# Nanobody CDR Mutations at the Helical Face of a UBN2_3 Domain Protein

The target was a UBN2_3 domain-containing protein from rosids, possibly shown as a single domain.

Target sequence: MEPASFNAFALGNGCVKFNGLNYADWSEQIQFQLGVLELDLAIIMDNEPTITKTSSEADKTLYEAWERSNRLSLSLMKMSISDNVKPSMPKTNNAREFMRMIKEYSQSDITDKSVVGNL

Starting nanobody (VHH) sequence: QVQLVESGGGLVQAGGSLRLSCAASRRTFSNFDAAWFRQAPGKEREFVAKITRILLITTYGDSVKGRFTISRDNAEYLVYLQMDSLKPEDTAVYYCAAIYGYLDTTKPGLYHYWGQGTQVTVSS

Co-folded model of the target and the binder:
Amino acid sequence: MEPASFNAFALGNGCVKFNGLNYADWSEQIQFQLGVLELDLAIIMDNEPTITKTSSEADKTLYEAWERSNRLSLSLMKMSISDNVKPSMPKTNNAREFMRMIKEYSQSDITDKSVVGNL
Amino acid sequence: QVQLVESGGGLVQAGGSLRLSCAASRRTFSNFDAAWFRQAPGKEREFVAKITRILLITTYGDSVKGRFTISRDNAEYLVYLQMDSLKPEDTAVYYCAAIYGYLDTTKPGLYHYWGQGTQVTVSS
């Protein structure tokens, strides 16, 4: 696998942006793209890995892969948000939490979102 | 937690064939690369074959290349190992294993989930 950012950019060119309402289509497309790039670990894992000074090589390797996936997938997902909805997007450093909150935003009553002040 | 259960092992004459199956307990199995390993008595666990979750790319150990075929059915959460032209040297316990697709590895210590194993015995 080539780690070049151009490949992530090329895949994103065909990606539908999240418009506030299209979570199902957006999430399916973004998850496929992240999976091909092997950047979806932070989204598909049930639990965030933990690490200590005595952790095994396997645990350390998993944590590093999870940290990289969390950071880069979040960046790619943020790039796939339409400009007019970006101000309402969640401010989190956790990719799985970001996706969950976008899903909730897409499914919530627009009136409730306007009253609560979104985010 | 993904639980893996192997089946299809048994006794076979040299030159024969067997098909092993590995059944996963959860649909999240589609999130994993799958592999077969084997362990003969007194030996370390040996990589046999691996298949990736999305592109279905296969990799084989040198000792089984050309004789064994790995495949998967993601709809049924199954992975298969078709073993042809079996040799007495193939006698071992065969293990199904799963790993998230963040590493292309044949090191057993990096795999997250393992089945209990199924015995394959090839008589001469």

Both chains are numbered sequentially. Every structure here was computed, and the binding outcomes were inferred from interface scores on those predicted structures, not measured.

## The CDR3 tyrosines and target Leu41

Flagging Asn31→Gln/Ile54→Thr/Gly101→Ala/Tyr102→Ile: this mutant was probably far looser than its parent, the starting design, which was kept. In the parent, binder Asn31 (CDR1) lay against target Ile44, Ile54 (CDR2) against target Gly35, and Tyr102 (CDR3) against target Leu41, Thr61, Leu62 and Ala65. Gly101 made only slight contact with target Glu38. The mutant had no dependable predicted placement, so its contacts could not be compared. Replacing the broad aromatic ring of Tyr102 with a smaller aliphatic chain may have contributed, but the four mutations were not separated.

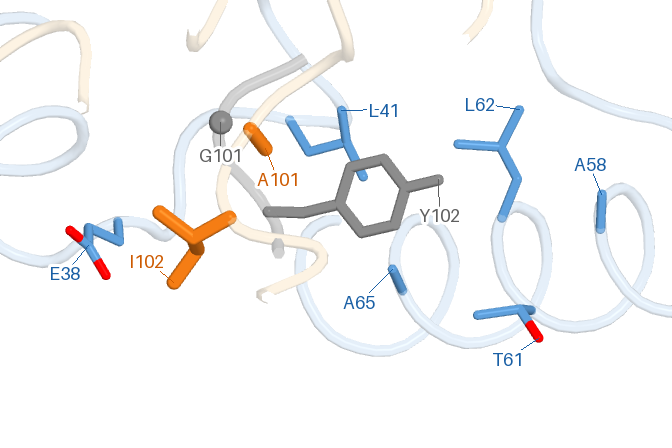
Close-up of Tyr102→Ile and Gly101→Ala, with the old side chains gray, the new ones orange and target residues including Leu41, Thr61, Leu62 and Ala65 blue. Here and below, any dashes link polar atoms that lie close in one sampled model; the text follows the consensus of the predictions, so the two can differ.

If Tyr100→Arg/Tyr102→Phe/Lys107→Ala/Leu110→Tyr were made, binding to the target would probably be badly compromised; the starting design remained the parent. All four positions are in CDR3. Parent Tyr100 packed against target Leu41, Ile44 and Met45, Leu110 packed against target Ala58, and Lys107 lay near target Glu57. The mutant's pose was too uncertain to show what replaced these contacts. A plausible factor is that Arg100 put a charge where the parent had an aromatic ring among hydrophobic residues, though any of the other changes could have mattered.

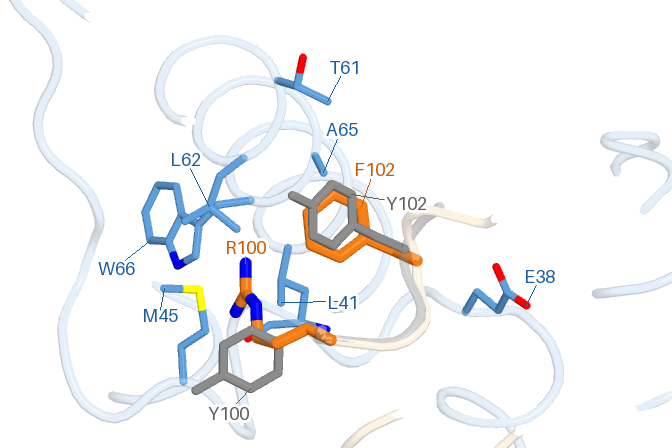
Close-up of Tyr100→Arg and Tyr102→Phe, laid onto the earlier design's pose, with target residues including Leu41, Met45, Leu62 and Trp66.

With Tyr100→Asn/Gly101→Leu, the binder's predicted hold on the target loosened greatly, and the parent again stood. Tyr100 had covered target Leu41, Ile44 and Met45, while Gly101 only grazed target Glu38. No reliable pose emerged for the mutant. Asparagine is smaller and more polar than tyrosine, so it probably suited this greasy patch poorly, but the added bulk of Leu101 could not be ruled out as the cause.

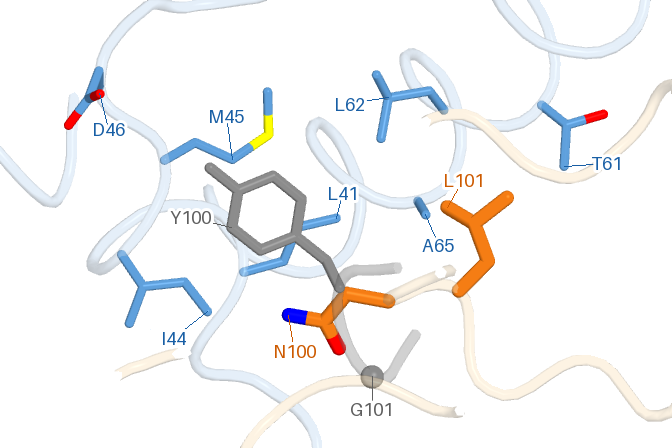
Close-up of Tyr100→Asn and Gly101→Leu, with target residues including Leu41, Ile44, Met45 and Leu62.

## CDR2 and target Gly35

The modeled complex of the Leu55→Gly mutant suggested much looser binding than the parent's, so the starting design was retained. Leu55 is in CDR2 but had no lasting contact with the target, and the mutant had no trustworthy pose. The contacts therefore do not explain this large predicted loss.

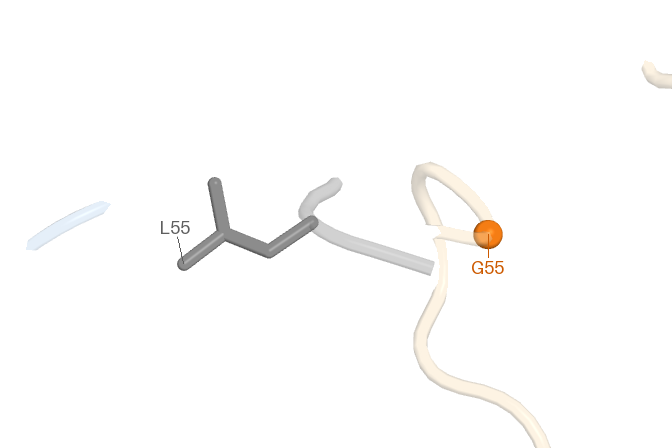
Close-up of Leu55→Gly, laid onto the earlier design's pose, where no target residue is close enough to be drawn.

In the Ile54→Asn mutant, the binder's hold on the target was predicted to be about unchanged, and the parent was not replaced. Ile54 had packed on target Gly35; Asn54 kept no lasting contact. Elsewhere, binder Leu110 gained packing on target Glu57, while His112 packed on target Ala58 and hydrogen-bonded to target Asp59. These gains may have offset the lost CDR2 contact.

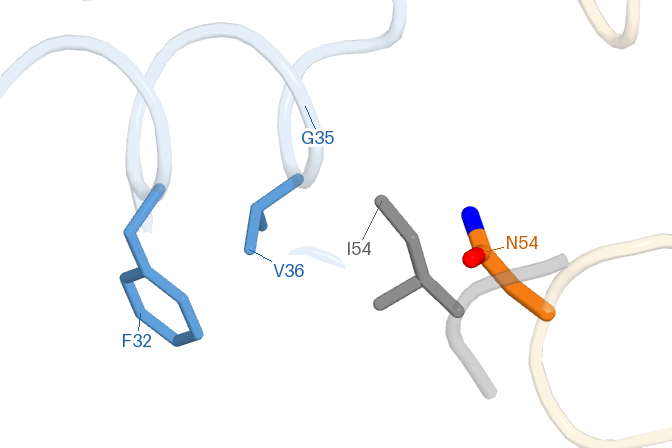
Close-up of Ile54→Asn, with target residues Phe32, Gly35 and Val36.

## From target Asp40 to target Ala58

Arg53→Tyr/Tyr102→Gln/Leu103→Ile/Gly109→Leu on the target: a probable impairment, plain in size, which left the starting design as parent. Parent Arg53 in CDR2 formed a salt bridge with target Asp40, and Tyr102 packed across target Leu41, Thr61, Leu62 and Ala65. Leu103 and Gly109 made only slight contacts, with target Thr61 and Ala58 respectively. The mutant's interface could not be placed with confidence. Tyr53 has no positive charge to pair with Asp40, a likely cost, but its share of the result was not isolated.

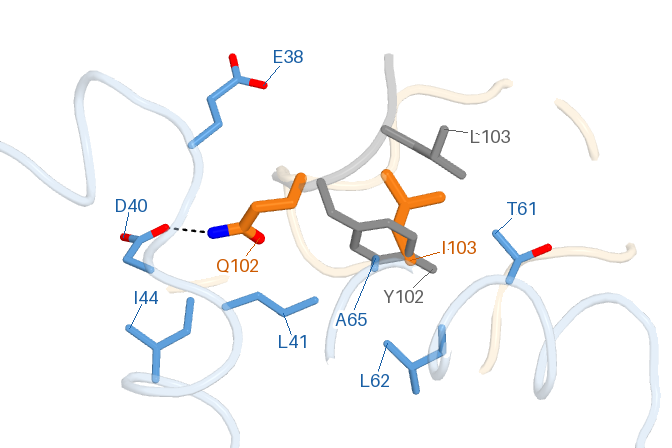
Close-up of Tyr102→Gln and Leu103→Ile, with target residues including Asp40, Leu41, Thr61 and Leu62.

Flagging Gly109→Ser: this mutant was probably tighter than the parent, and it became the new parent. Position 109, late in CDR3, touched target Ala58 only lightly both before and after. The visible difference was next door, where binder Leu110 gained packing on target Glu57. The small serine side chain may have helped settle this part of the loop, although its own contacts do not show how.

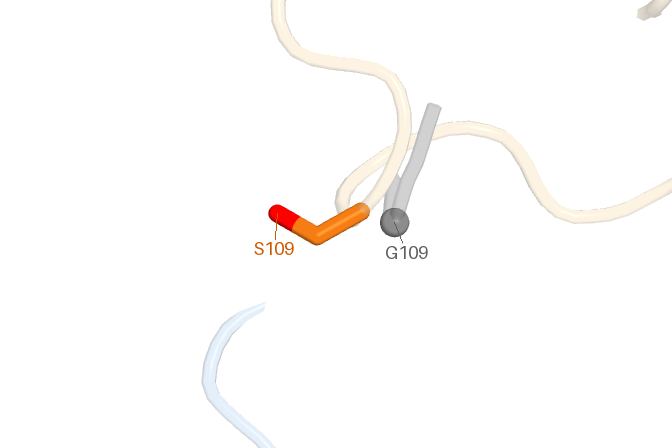
Close-up of Gly109→Ser, where no target residue is close enough to be drawn.

## CDR1, CDR2 and target Glu57

If Thr28→Ile/Ile54→Trp were made, binding to the target would probably be severely compromised; the Ser109 design stayed the parent. Neither Thr28 nor Ile28 in CDR1 had a lasting target contact. At position 54, packing on target Phe32 and Gly35 narrowed to Gly35 alone. Binder Arg27 gained a hydrogen bond to the backbone of target Ile44 and a salt bridge with target Asp46, but came close to the like-charged target Arg96. Tyr102 lost its packing on target Thr61 and Leu62. That lost packing may have outweighed the gains, but the pair does not reveal which mutation was responsible.

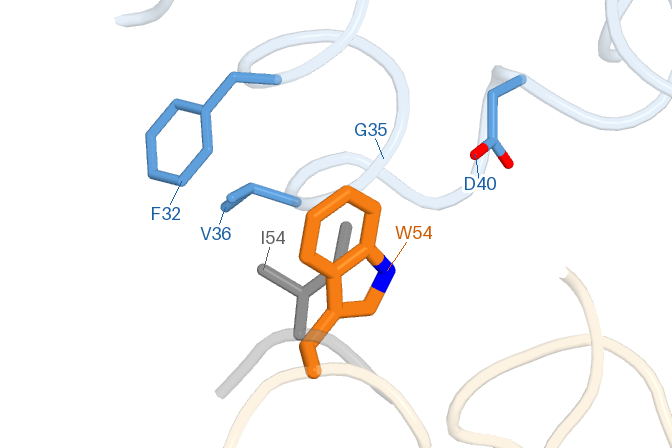
Close-up of Ile54→Trp, with target residues Phe32, Gly35, Val36 and Asp40.

With Lys107→Arg, the predicted hold on the target was essentially unchanged, and the parent was kept. Lys107 in CDR3 had no lasting target contact, whereas Arg107 formed a salt bridge with target Glu57. The opposite charges suit each other, yet the new pairing brought no clear predicted benefit, perhaps because it lay at the edge of the main hydrophobic contacts.

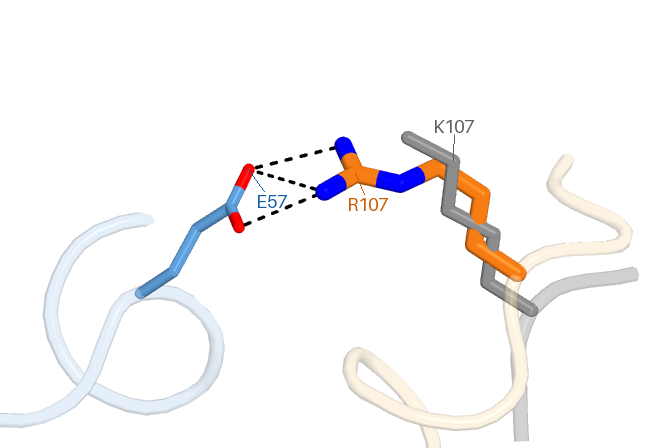
Close-up of Lys107→Arg, with target residue Glu57.

## Positions 100 and 102 against target Glu38 to Leu41

The modeled complex suggested that Ile54→Trp/Tyr100→Trp/Tyr102→Asn tightened binding relative to the parent, and this mutant was carried forward. Trp100 kept the packing of Tyr100 on target Leu41, Ile44 and Met45 and added Leu62. Asn102 gave up the tyrosine's packing on target Thr61, Leu62 and Ala65, but its side chain hydrogen-bonded to the backbone of target Glu38 and to Asp40 while still packing on Leu41. Binder Leu103 now packed on target Thr61 and Leu62, and Arg53 gained a salt bridge with target Glu38. Trp54 packed on target Gly35 but not Phe32. Polar contacts at 102 alongside a large aromatic at 100 may explain the gain, which belongs to the combination.

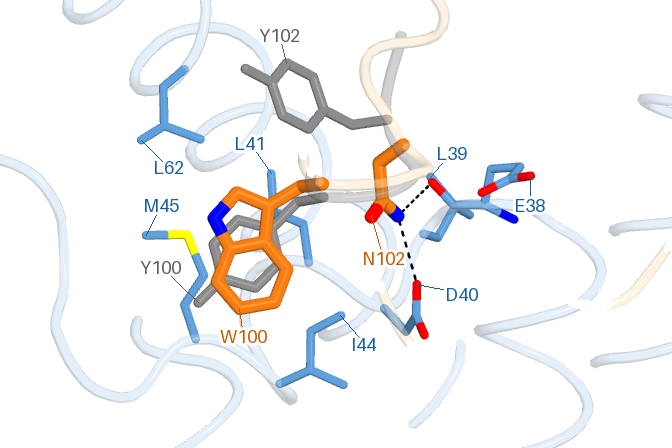
Close-up of Tyr102→Asn and Tyr100→Trp, with target residues including Glu38, Asp40, Leu41 and Leu62.

In the Asn102→Tyr mutant, the hold on the target was predicted to be far weaker, so the Asn102 parent stood. Tyr102 packed on target Glu38 and Asp40 and still hydrogen-bonded to Asp40, but the bond to the Glu38 backbone disappeared, as did the salt bridge between binder Arg53 and target Glu38. In this context the bulkier side chain probably disturbed the polar network that Asn102 had fitted.

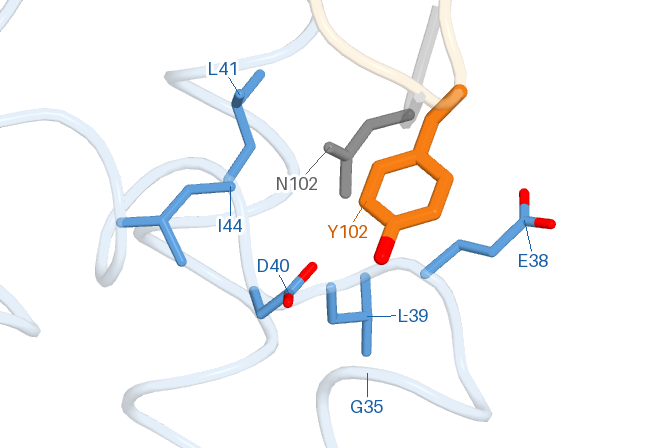
Close-up of Asn102→Tyr, with target residues including Gly35, Glu38, Asp40 and Leu41.

Gly101→Asp/Asn102→Thr/Leu110→Phe on the target: a probable severe impairment, with the parent retained. Parent Gly101 lay lightly against target Glu38, Asn102 made the polar contacts described above, and Leu110 packed on target Glu57 and Thr61. No reliable pose was predicted for the mutant. Asp101 introduced a negative charge near the negative Glu38, which was probably unfavorable, but the three effects remain entangled.

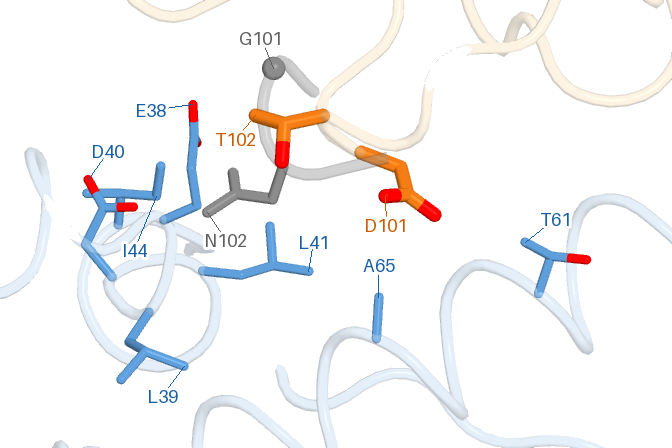
Close-up of Asn102→Thr and Gly101→Asp, laid onto the earlier design's pose, with target residues including Glu38, Asp40, Leu41 and Thr61.

Flagging Asn102→Asp/Leu110→Ile: this mutant was probably far looser than the parent, which was kept. It too lacked a dependable pose in which to trace the old contacts of Asn102 and Leu110. Aspartate is close to asparagine in size but negatively charged, so repulsion from target Glu38 and Asp40 is a reasonable suspicion. The change at Leu110 may also have contributed.

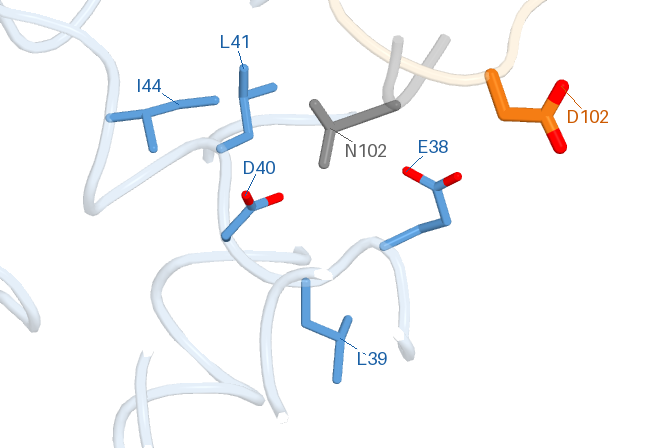
Close-up of Asn102→Asp, laid onto the earlier design's pose, with target residues including Glu38, Asp40 and Leu41.

## CDR1, CDR2 and CDR3 in combination

If Asp33→Asn/Leu103→Ile were made, binding to the target would probably be improved, and this mutant became the parent. Position 33 in CDR1 had no lasting target contact with either residue. At 103 in CDR3, isoleucine packed on the same target residues as leucine: Thr61, Leu62 and Ala65. The contacts thus do not explain the gain. Removing a negative charge from a binder that faces several acidic target residues may have helped, but neither mutation was tested alone.

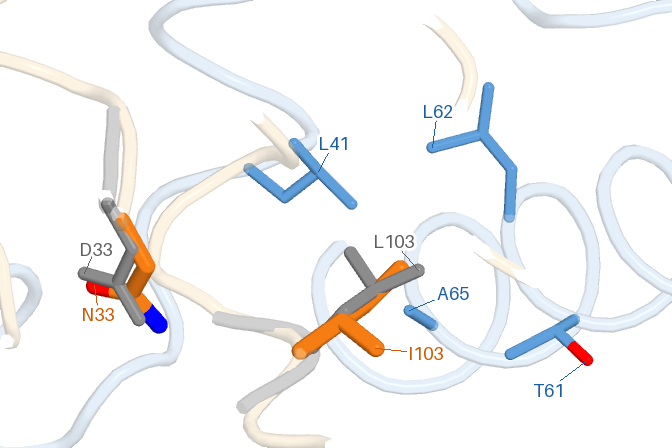
Close-up of Leu103→Ile and Asp33→Asn, with target residues Leu41, Thr61, Leu62 and Ala65.

With Leu55→Gly/Ile57→Thr/Trp100→Tyr/Lys107→Arg, the predicted hold on the target tightened, and this mutant replaced its parent. The pose shifted. Tyr100 gave up the tryptophan's packing on target Ile44, Met45 and Leu62, but packed on Glu38 and Leu41 and hydrogen-bonded through its side chain to Asp40 and to the backbone from Glu38 to Leu41. Arg107 formed a salt bridge with target Glu57. In CDR1, Arg26 paired with target Asp46, Thr28 packed on Ile44, and Asn31 hydrogen-bonded to Asp40. Arg53 lost its salt bridge with target Glu38, and the side chain of Asn102 lost its hydrogen bonds. Positions 55 and 57 had no lasting contacts before or after. The added polar and charged contacts probably outweighed the losses, though no single mutation can be credited.

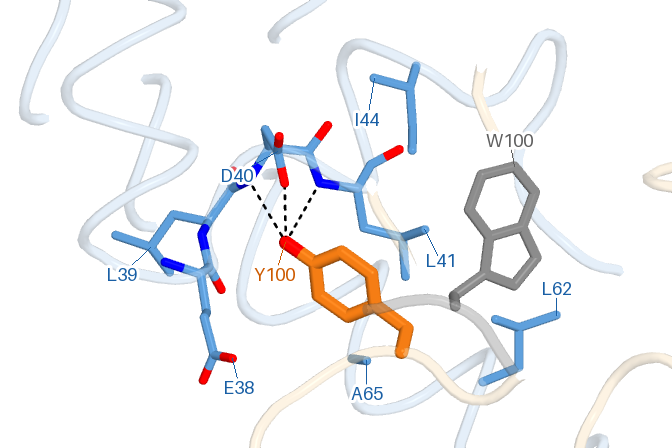
Close-up of Trp100→Tyr, with target residues including Glu38, Asp40, Leu41 and Leu62.

This last mutant was the best design overall, and was predicted to bind far better than the starting design.

Final nanobody sequence: QVQLVESGGGLVQAGGSLRLSCAASRRTFSNFNAAWFRQAPGKEREFVAKITRWGLTTTYGDSVKGRFTISRDNAEYLVYLQMDSLKPEDTAVYYCAAIYGNIDTTRPSLYHYWGQGTQVTVSS

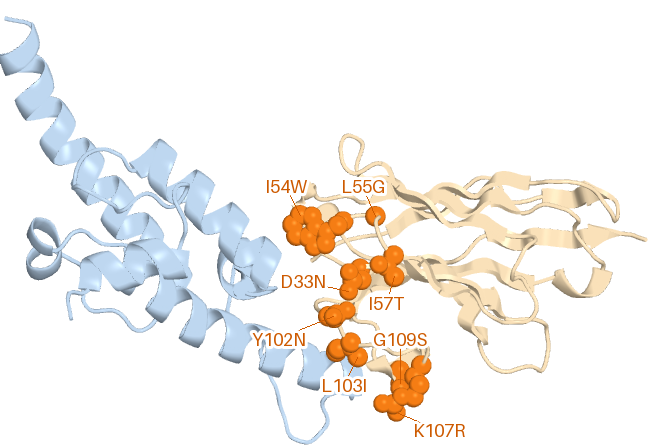
The whole final complex, with the target pale blue, the binder pale orange and the side chains that differ from the start shown as orange spheres.

## What this target favors in a binder

The predictions favor an aromatic residue at binder position 100, set against target Leu41. Tyrosine and tryptophan both appeared in improved designs, while arginine and asparagine appeared only in much weaker combinations. Tyrosine can add hydrogen bonds along target Glu38 to Leu41.

Position 102 depends on its surroundings. Tyrosine served the starting design, but asparagine was clearly preferred once Trp54 and Trp100 were present. Threonine and aspartate fared badly there, though always alongside other mutations. Extra negative charge near target Glu38 and Asp40 is best avoided.

Positive charge suits this acidic surface: in the final model, Arg26, Arg53 and Arg107 pair with target Asp46, Asp40 and Glu57. Arg107 alone, however, made no clear difference.

At the far end of CDR3, the predictions favor serine at 109 and support keeping Leu110, since tyrosine, phenylalanine and isoleucine at 110 all came in much weaker combinations. Gly101 is also best left alone, with the same caveat.

CDR2 calls for caution. Position 54 tolerated asparagine, and tryptophan there was part of both a weaker and a stronger combination. Glycine at 55 looked harmful alone in the starting design but was accepted in the final one, so a mutation is best judged again whenever its surroundings change.